# Designing a nanobody against a PqqD family protein

The target is a PqqD family protein from Micromonospora, possibly a single domain of it.

Target sequence: MTRRVDVTSAVPSVRLDARLRRVGGELIVAGPDHEKAHGREPLTLSYTAEVIFRGIDGSRSLDRISDLVAADFEIPAEEIVDDVVELIDELVHAGVVEYLS

The binder is a 126-residue nanobody, numbered sequentially along its chain rather than by an antibody scheme.

Starting sequence: QVQLVESGGGLVQAGGSLRLSCAASGRTDRLLKMGWFRQAQGKEREFVATIVWSSGITYYTNSVKGRFTISRDDATNTVYLQMNSLKPEDTAIYYCAALFLLRDEETGEYEYKKYWGQGTQVTVSS

Structure prediction before any mutation:
């Protein structure tokens, strides 16, 4: 389980070549076009997912992002950390986010 | 409200070097990343290199690793691309890009904003 701690200390960053657009009030995110060949699909972010996404600034660890999101929703961080990790992993898979390290 | 100004392109022989620069002006708080893309004639724009502004961490596309170096000057909000051992396949228009997290004054929420420069031509002759 030591790898879990390593993951939550990781620092995600939005890729400079990610495509971001707002359609009908929803934020849609995708990796660059050439990543489509790897089965990556655009993601439409829910309200909660968008709050998490805005926490990614290239300097915050997953733990720090979880703390910020938890404070915003007025819940304990342990209630949101798994959702944060899951979303950010999905964004990495989609080619939108990368881990710095 | 943000402007990116590239310079440093030109014509160089294979094996030579060029140094590109790109200065960000205007509102530059919450600058997250700057980087370089290139577009060869008849091809799609491709990622070249990026630098995370706060930490200085860098990432490169595979074809330029070991030959290109991205760096920054915090005092002038300027990113550089040192291009060494240039090859004819490096010929392209090189574009500077910057990613910001800017506060929308009306809603108070932060939004990602990406800006592009106008591009600078790099031509590598054999």
């Amino acid at each position: 389980m030591t790898r879990r701690v390593d993951v939550t200390s990781a620092v995600p960053s939005v890729r400079l070549d990610a495509r971001l657009r707002r359609v009908g009030g929803e934020l849609i995110v995708a990796g660059p076009d050439h990543e489509k060949a790897h089965g990556r699909e655009p993601l439409t972010l829910s309200y909660t997912a968008e709050v998490i996404f805005r926490g990614i600034d290239g300097s915050r660890s997953l733990d720090r992002i979880s703390d910020l999101v938890a404070a915003d929703f007025e819940i304990p961080a342990e209630e949101i950390v798994d959702d944060v990790v899951e979303l950010i992993d999905e964004l990495v898979h989609a080619g939108v986010v990368e881990y710095l390290s | 409200q943000v402007q990116l100004v590239e310079s440093g392109g030109g014509l160089v022989q294979a094996g030579g070097s060029l140094r590109l620069s790109c200065a960000a002006s205007g509102r530059t708080d919450r600058l997250l990343k700057m980087g370089w893309f290139r577009q060869a004639q008849g091809k799609e724009r491709e990622f070249v290199a990026t630098i995370v502004w706060s930490s200085g961490i860098t990432y490169y596309t595979n074809s330029v690793k070991g030959r290109f170096t991205i760096s920054r000057d915090d005092a002038t909000n300027t990113v550089y691309l040192q291009m060494n051992s240039l090859k004819p396949e490096d010929t392209a228009i090189y574009y500077c890009a910057a990613l910001f997290l800017l506060r929308d004054e009306e809603t108070g929420e932060y939004e990602y904003k990406k800006y592009w420069g106008q591009g600078t031509q790099v031509t590598v002759s054999s």

The site on the target includes a stretch from Ser13 to Arg22, helical Phe53 and Arg54, the loop from Ile56 to Arg60, and the tail around Glu98. Every structure and outcome here comes from prediction, with nothing measured in a laboratory. Each candidate carries two substitutions in the binder and is compared with the baseline, the best design so far.

## Around the target's Val14 and Leu16

The first candidate, K33R in CDR1 with A97S in CDR3, gives a large predicted gain. The binder's Arg33 keeps the lysine's hydrogen bonds to target Ser13 and the Val14 backbone, and its salt bridge to Glu98. It also lies against target Arg15 and Leu16, plausibly helped by its broad guanidinium group. Ser97, like the alanine, touches target Leu16, and the binder's Phe47 now reaches target Asp17. Neither substitution can take sole credit, and both enter the baseline.

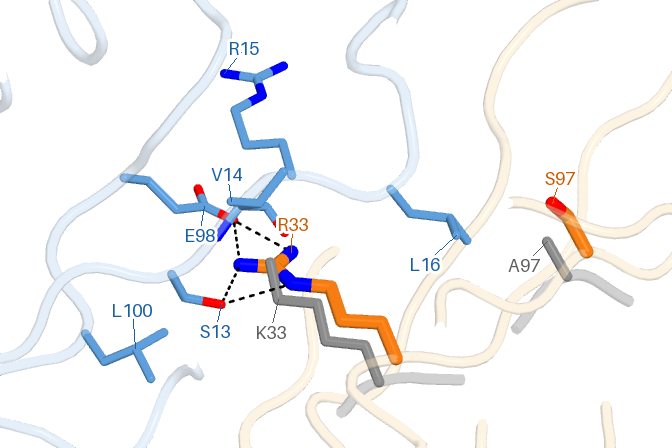
K33R and A97S near target Ser13, Val14, Arg15, Leu16 and Glu98, with old side chains gray, new ones orange and target residues blue. Dashes in these pictures mark polar contacts in a single prediction; the text counts only contacts that most of the models share.

With A98V and Y112G in CDR3, computed binding falls steeply. The binder's Ala98 only grazes target Leu16, but its Tyr112 rests on Val14, Leu20, Phe53 and Arg54 and hydrogen-bonds to the backbone of Phe53 and Ile56. No reliable complex is predicted, so there are no new contacts to read. Removing the ring is the likelier cause.

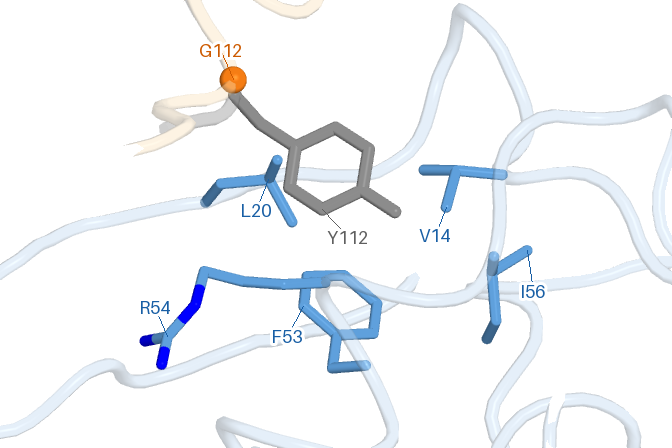
Y112G, overlaid on the baseline pose, with target Val14, Leu20, Phe53 and Ile56.

Pairing R33F with E111Y brings a large predicted loss and leaves the binder's placement uncertain. Phenylalanine cannot supply Arg33's polar bonds, and tyrosine cannot replace the salt bridge from the binder's Glu111 to target Arg22. Any relief of repulsion between Glu111 and target Glu50 apparently fails to compensate.

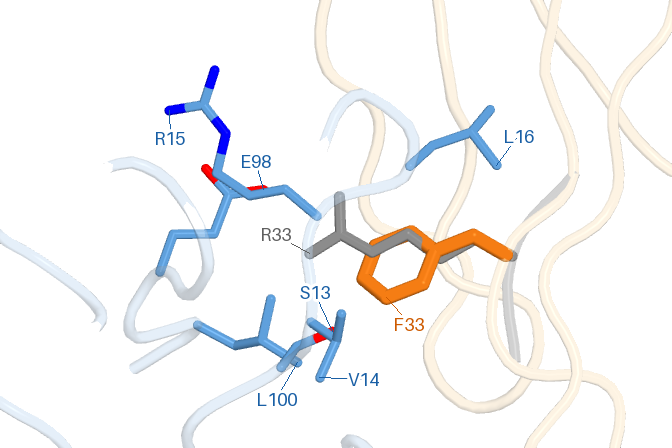
R33F, overlaid on the baseline pose, with target Ser13, Val14 and Glu98.

The candidate with Y59N in CDR2 and L99Y in CDR3 is far inferior by the score. In the baseline, Tyr59 leans on target Glu98 and Leu100, and Leu99 on target Val14. The first becomes smaller and the second bulkier, and either might explain why no convincing arrangement emerges.

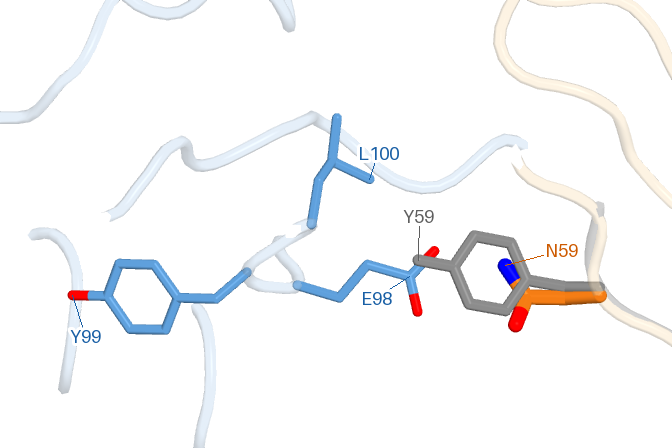
Y59N, overlaid on the baseline pose, with target Glu98, Tyr99 and Leu100.

Computed binding drops sharply under R33S and L99R, with no dependable docking. Serine is probably too short for Arg33's partners, while the new arginine puts a charge where leucine meets the target's nonpolar Val14.

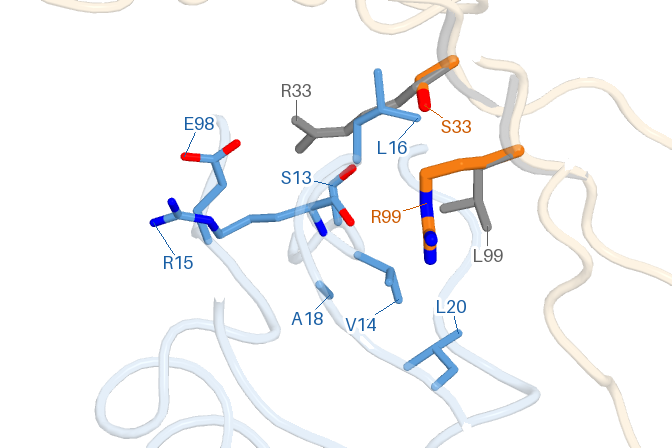
R33S and L99R, overlaid on the baseline pose, with target Ser13, Val14, Leu16 and Glu98.

Next come R33K and A98H, a large predicted loss without a trustworthy pose. Lysine at binder position 33 makes its polar bonds in the starting design, so suspicion falls on the histidine, which may be too big beside target Leu16.

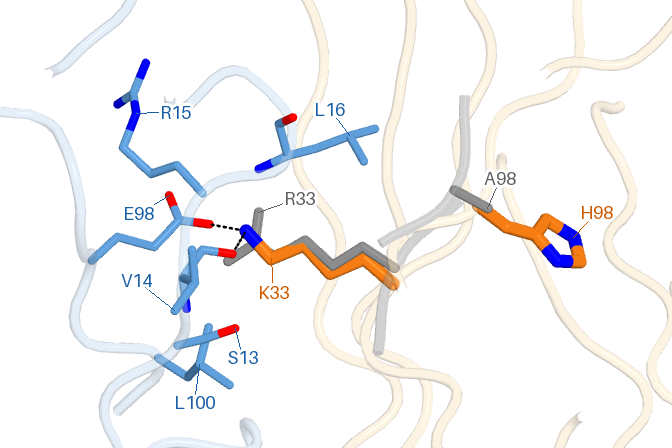
R33K and A98H with target Ser13, Val14, Leu16 and Glu98.

R33N and G35T, both in CDR1, send computed binding far down, and the complex is again unresolved. Asparagine lacks the charge to pair with target Glu98. Threonine adds a branched side chain where the binder's Gly35 just brushes target Leu16, and may crowd it.

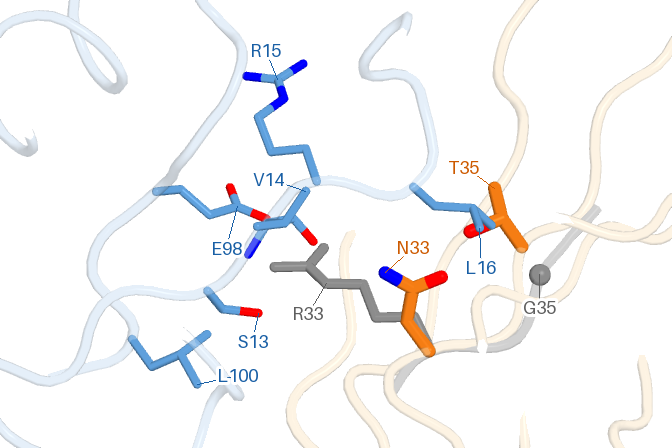
R33N and G35T, overlaid on the baseline pose, with target Ser13, Leu16 and Glu98.

## CDR3 and its neighbours in CDR1 and CDR2

Computed binding goes up with F100L and Y110E in CDR3. Binder position 100 has no stable target contact before or after, and position 110 only skims target Arg54 in both forms. The contacts do not explain the gain. Both substitutions join the baseline.

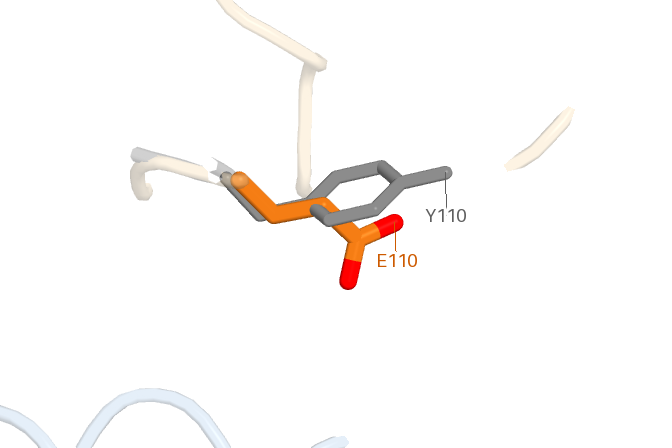
Y110E, with no target residue close enough to draw.

R33S combined with Y59W is inferior by the score. A complex is still predicted, but Ser33 loses the arginine's hydrogen bonds and salt bridge and scarcely reaches target Leu16. Trp59 lies on target Arg15 instead of Glu98 and Leu100, while the binder's Ile57 picks up target Leu100. This packing seems a poor trade for the polar network.

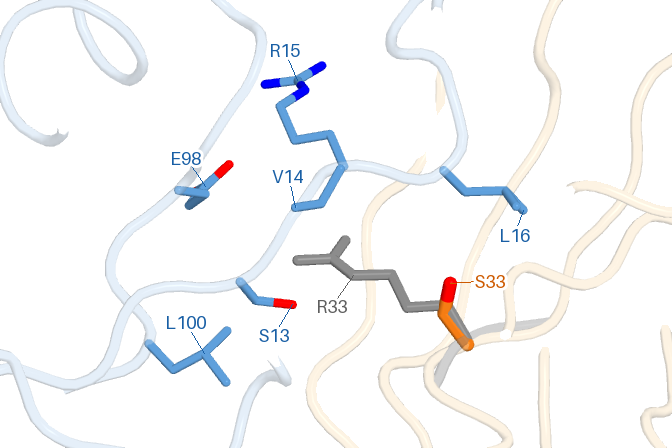
R33S with target Ser13, Val14, Leu16 and Glu98.

A large predicted loss follows L32Y and Y112D, with no settled pose. The binder's Leu32, in CDR1, sits against target Asp57, where a ring may fit badly. Aspartate at 112 would bring a charge to the target's Val14, Leu20 and Phe53, probably at high cost.

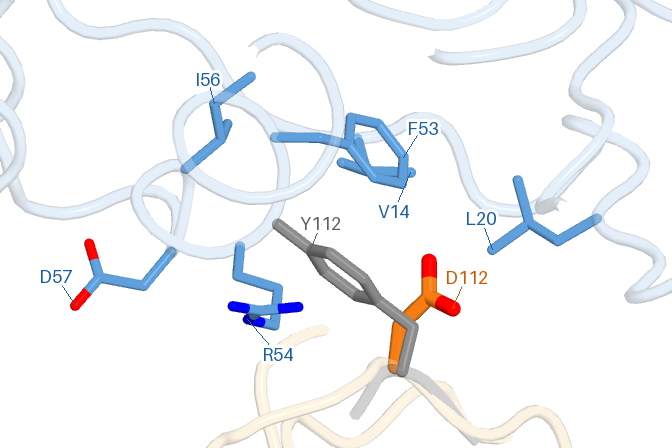
Y112D, overlaid on the baseline pose, with target Val14, Leu20, Phe53 and Ile56.

For E110I with Y112W, computed binding goes down a long way. Ile110 is as marginal to target Arg54 as the glutamate. Trp112 packs against target Leu20, Phe53 and Arg54, but loses Val14 and both backbone hydrogen bonds. This suggests that an aromatic ring alone is not enough, and that tyrosine's shape and hydroxyl matter.

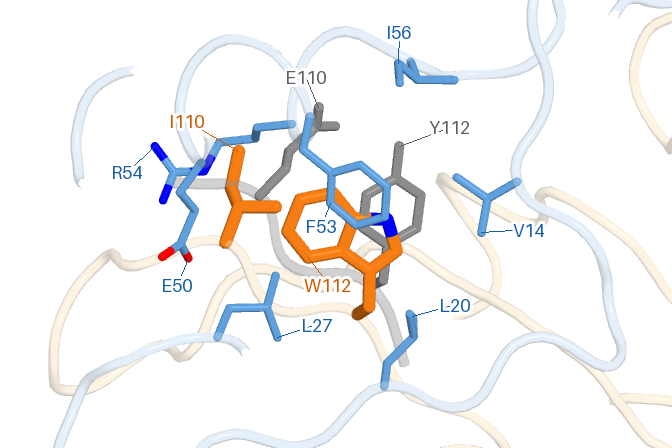
Y112W and E110I with target Val14, Leu20, Phe53, Arg54 and Ile56.

By the score, V52L with Y112K is much inferior, and the binder finds no clear placement. Leucine enlarges the CDR2 valine that touches target Leu100. Lysine replaces the tyrosine ring with a flexible, charged chain, which likely suits that nonpolar patch poorly.

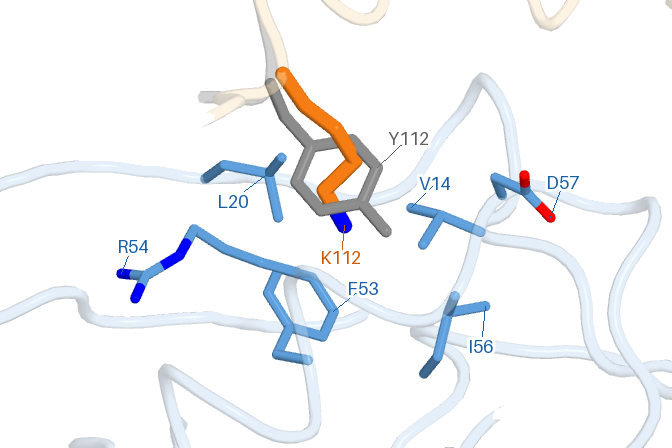
Y112K, overlaid on the baseline pose, with target Val14, Leu20, Phe53 and Ile56.

M34Q and G35N produce a heavy predicted loss and no credible complex. Both original CDR1 residues barely meet target Leu16, so lost contacts explain little. Position 34 usually faces a nanobody's core, and the polar replacements may disturb the binder itself.

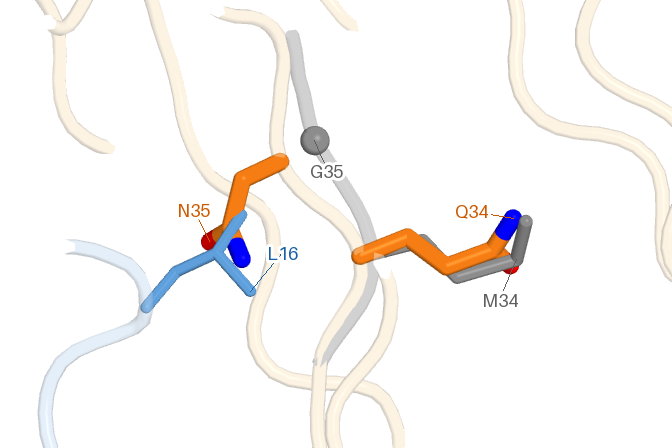
M34Q and G35N, overlaid on the baseline pose, with target Leu16.

## Around the target's Arg54 and Asp57

L32T with E109I yields a predicted gain. Thr32 keeps the contact with target Asp57, and its small polar side chain may suit that acid. In CDR3, Ile109 exchanges a salt bridge with target Arg54 for packing against it; exposed salt bridges often contribute little. Elsewhere, the binder's Ser54 gains a hydrogen bond to the target's Gly58 backbone and Leu99 reaches target Leu16, while Tyr112 loses its bond to the Phe53 backbone. The pair becomes part of the baseline, their separate shares unknown.

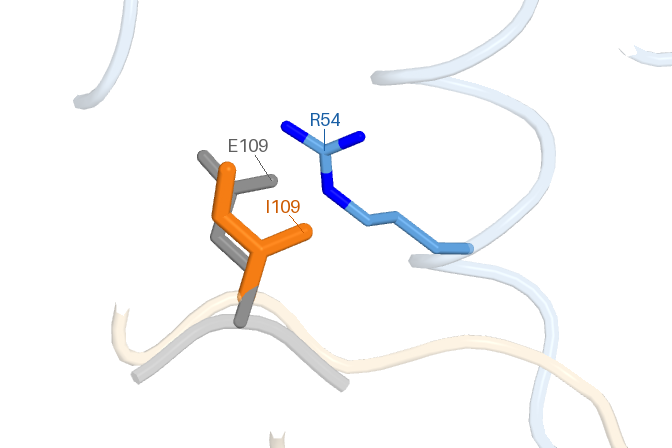
E109I with target Arg54.

Under R30E and Y59H, computed binding goes down. The binder's Arg30, in CDR1, forms a salt bridge with target Asp57 despite the nearby positive Arg60. Glu30 holds no lasting contact, perhaps repelled by the aspartate, and Thr32 loses Asp57 too. His59 keeps the packing on target Glu98 and adds a hydrogen bond to it, apparently too little to compensate.

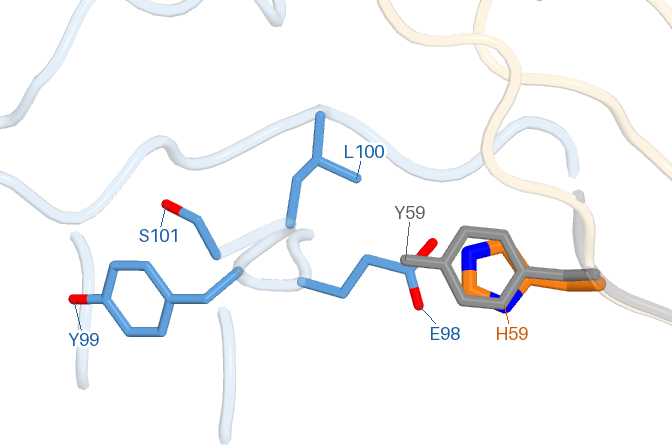
Y59H with target Glu98, Tyr99 and Leu100.

R30Y with Y112V is far inferior by the score. Tyr30 also gives up target Asp57. Val112 touches only target Phe53, losing Val14, Leu20 and the hydrogen bond to the Ile56 backbone, presumably because it is short and has no hydroxyl.

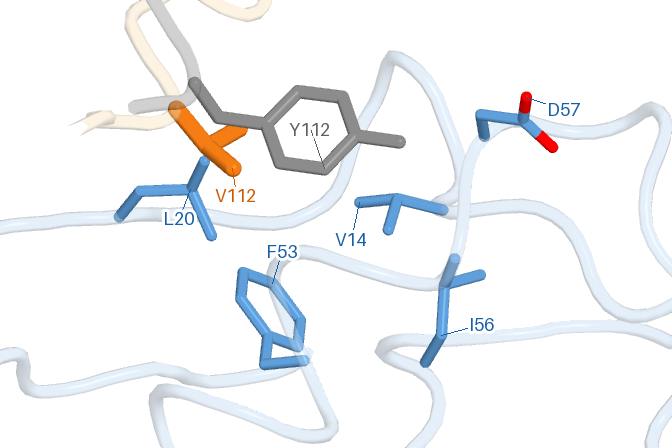
Y112V with target Val14, Leu20, Phe53 and Ile56.

## What the target wants

The best design carries L32T, K33R, A97S, F100L, E109I and Y110E. Its interface is confidently modelled, and its predicted binding is far above that of the start.

Final sequence: QVQLVESGGGLVQAGGSLRLSCAASGRTDRLTRMGWFRQAQGKEREFVATIVWSSGITYYTNSVKGRFTISRDDATNTVYLQMNSLKPEDTAIYYCSALLLLRDEETGIEEYKKYWGQGTQVTVSS

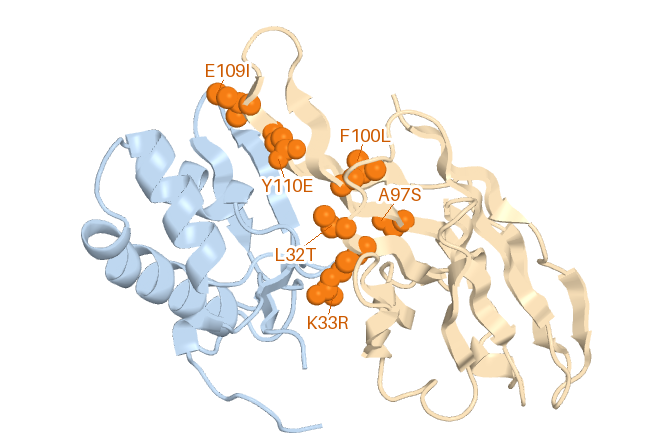
The final complex, with the target pale blue, the binder pale orange and side chains that differ from the start as orange spheres.

The predictions favor two anchors on the binder, though every substitution is judged in a pair. Position 33 suits a long, positive side chain, here arginine, joining target Ser13, Val14 and Glu98. Position 112 suits tyrosine, covering target Val14, Leu20 and Phe53 while bonding to the Ile56 backbone.

Around these, the favored design sets Arg30 and Thr32 against target Asp57, Ile109 against Arg54, and Glu111 against Arg22. The binder's Phe37, Ser97 and Leu99 surround target Leu16, with Lys114 bonding to the backbone there.

The predictions argue against short or uncharged residues at binder position 33, losing the positive charge at 30, and replacing Tyr112 with anything smaller, charged or bulkier. More tentatively, they favor keeping binder positions 35 and 98 small and leaving leucine at 99.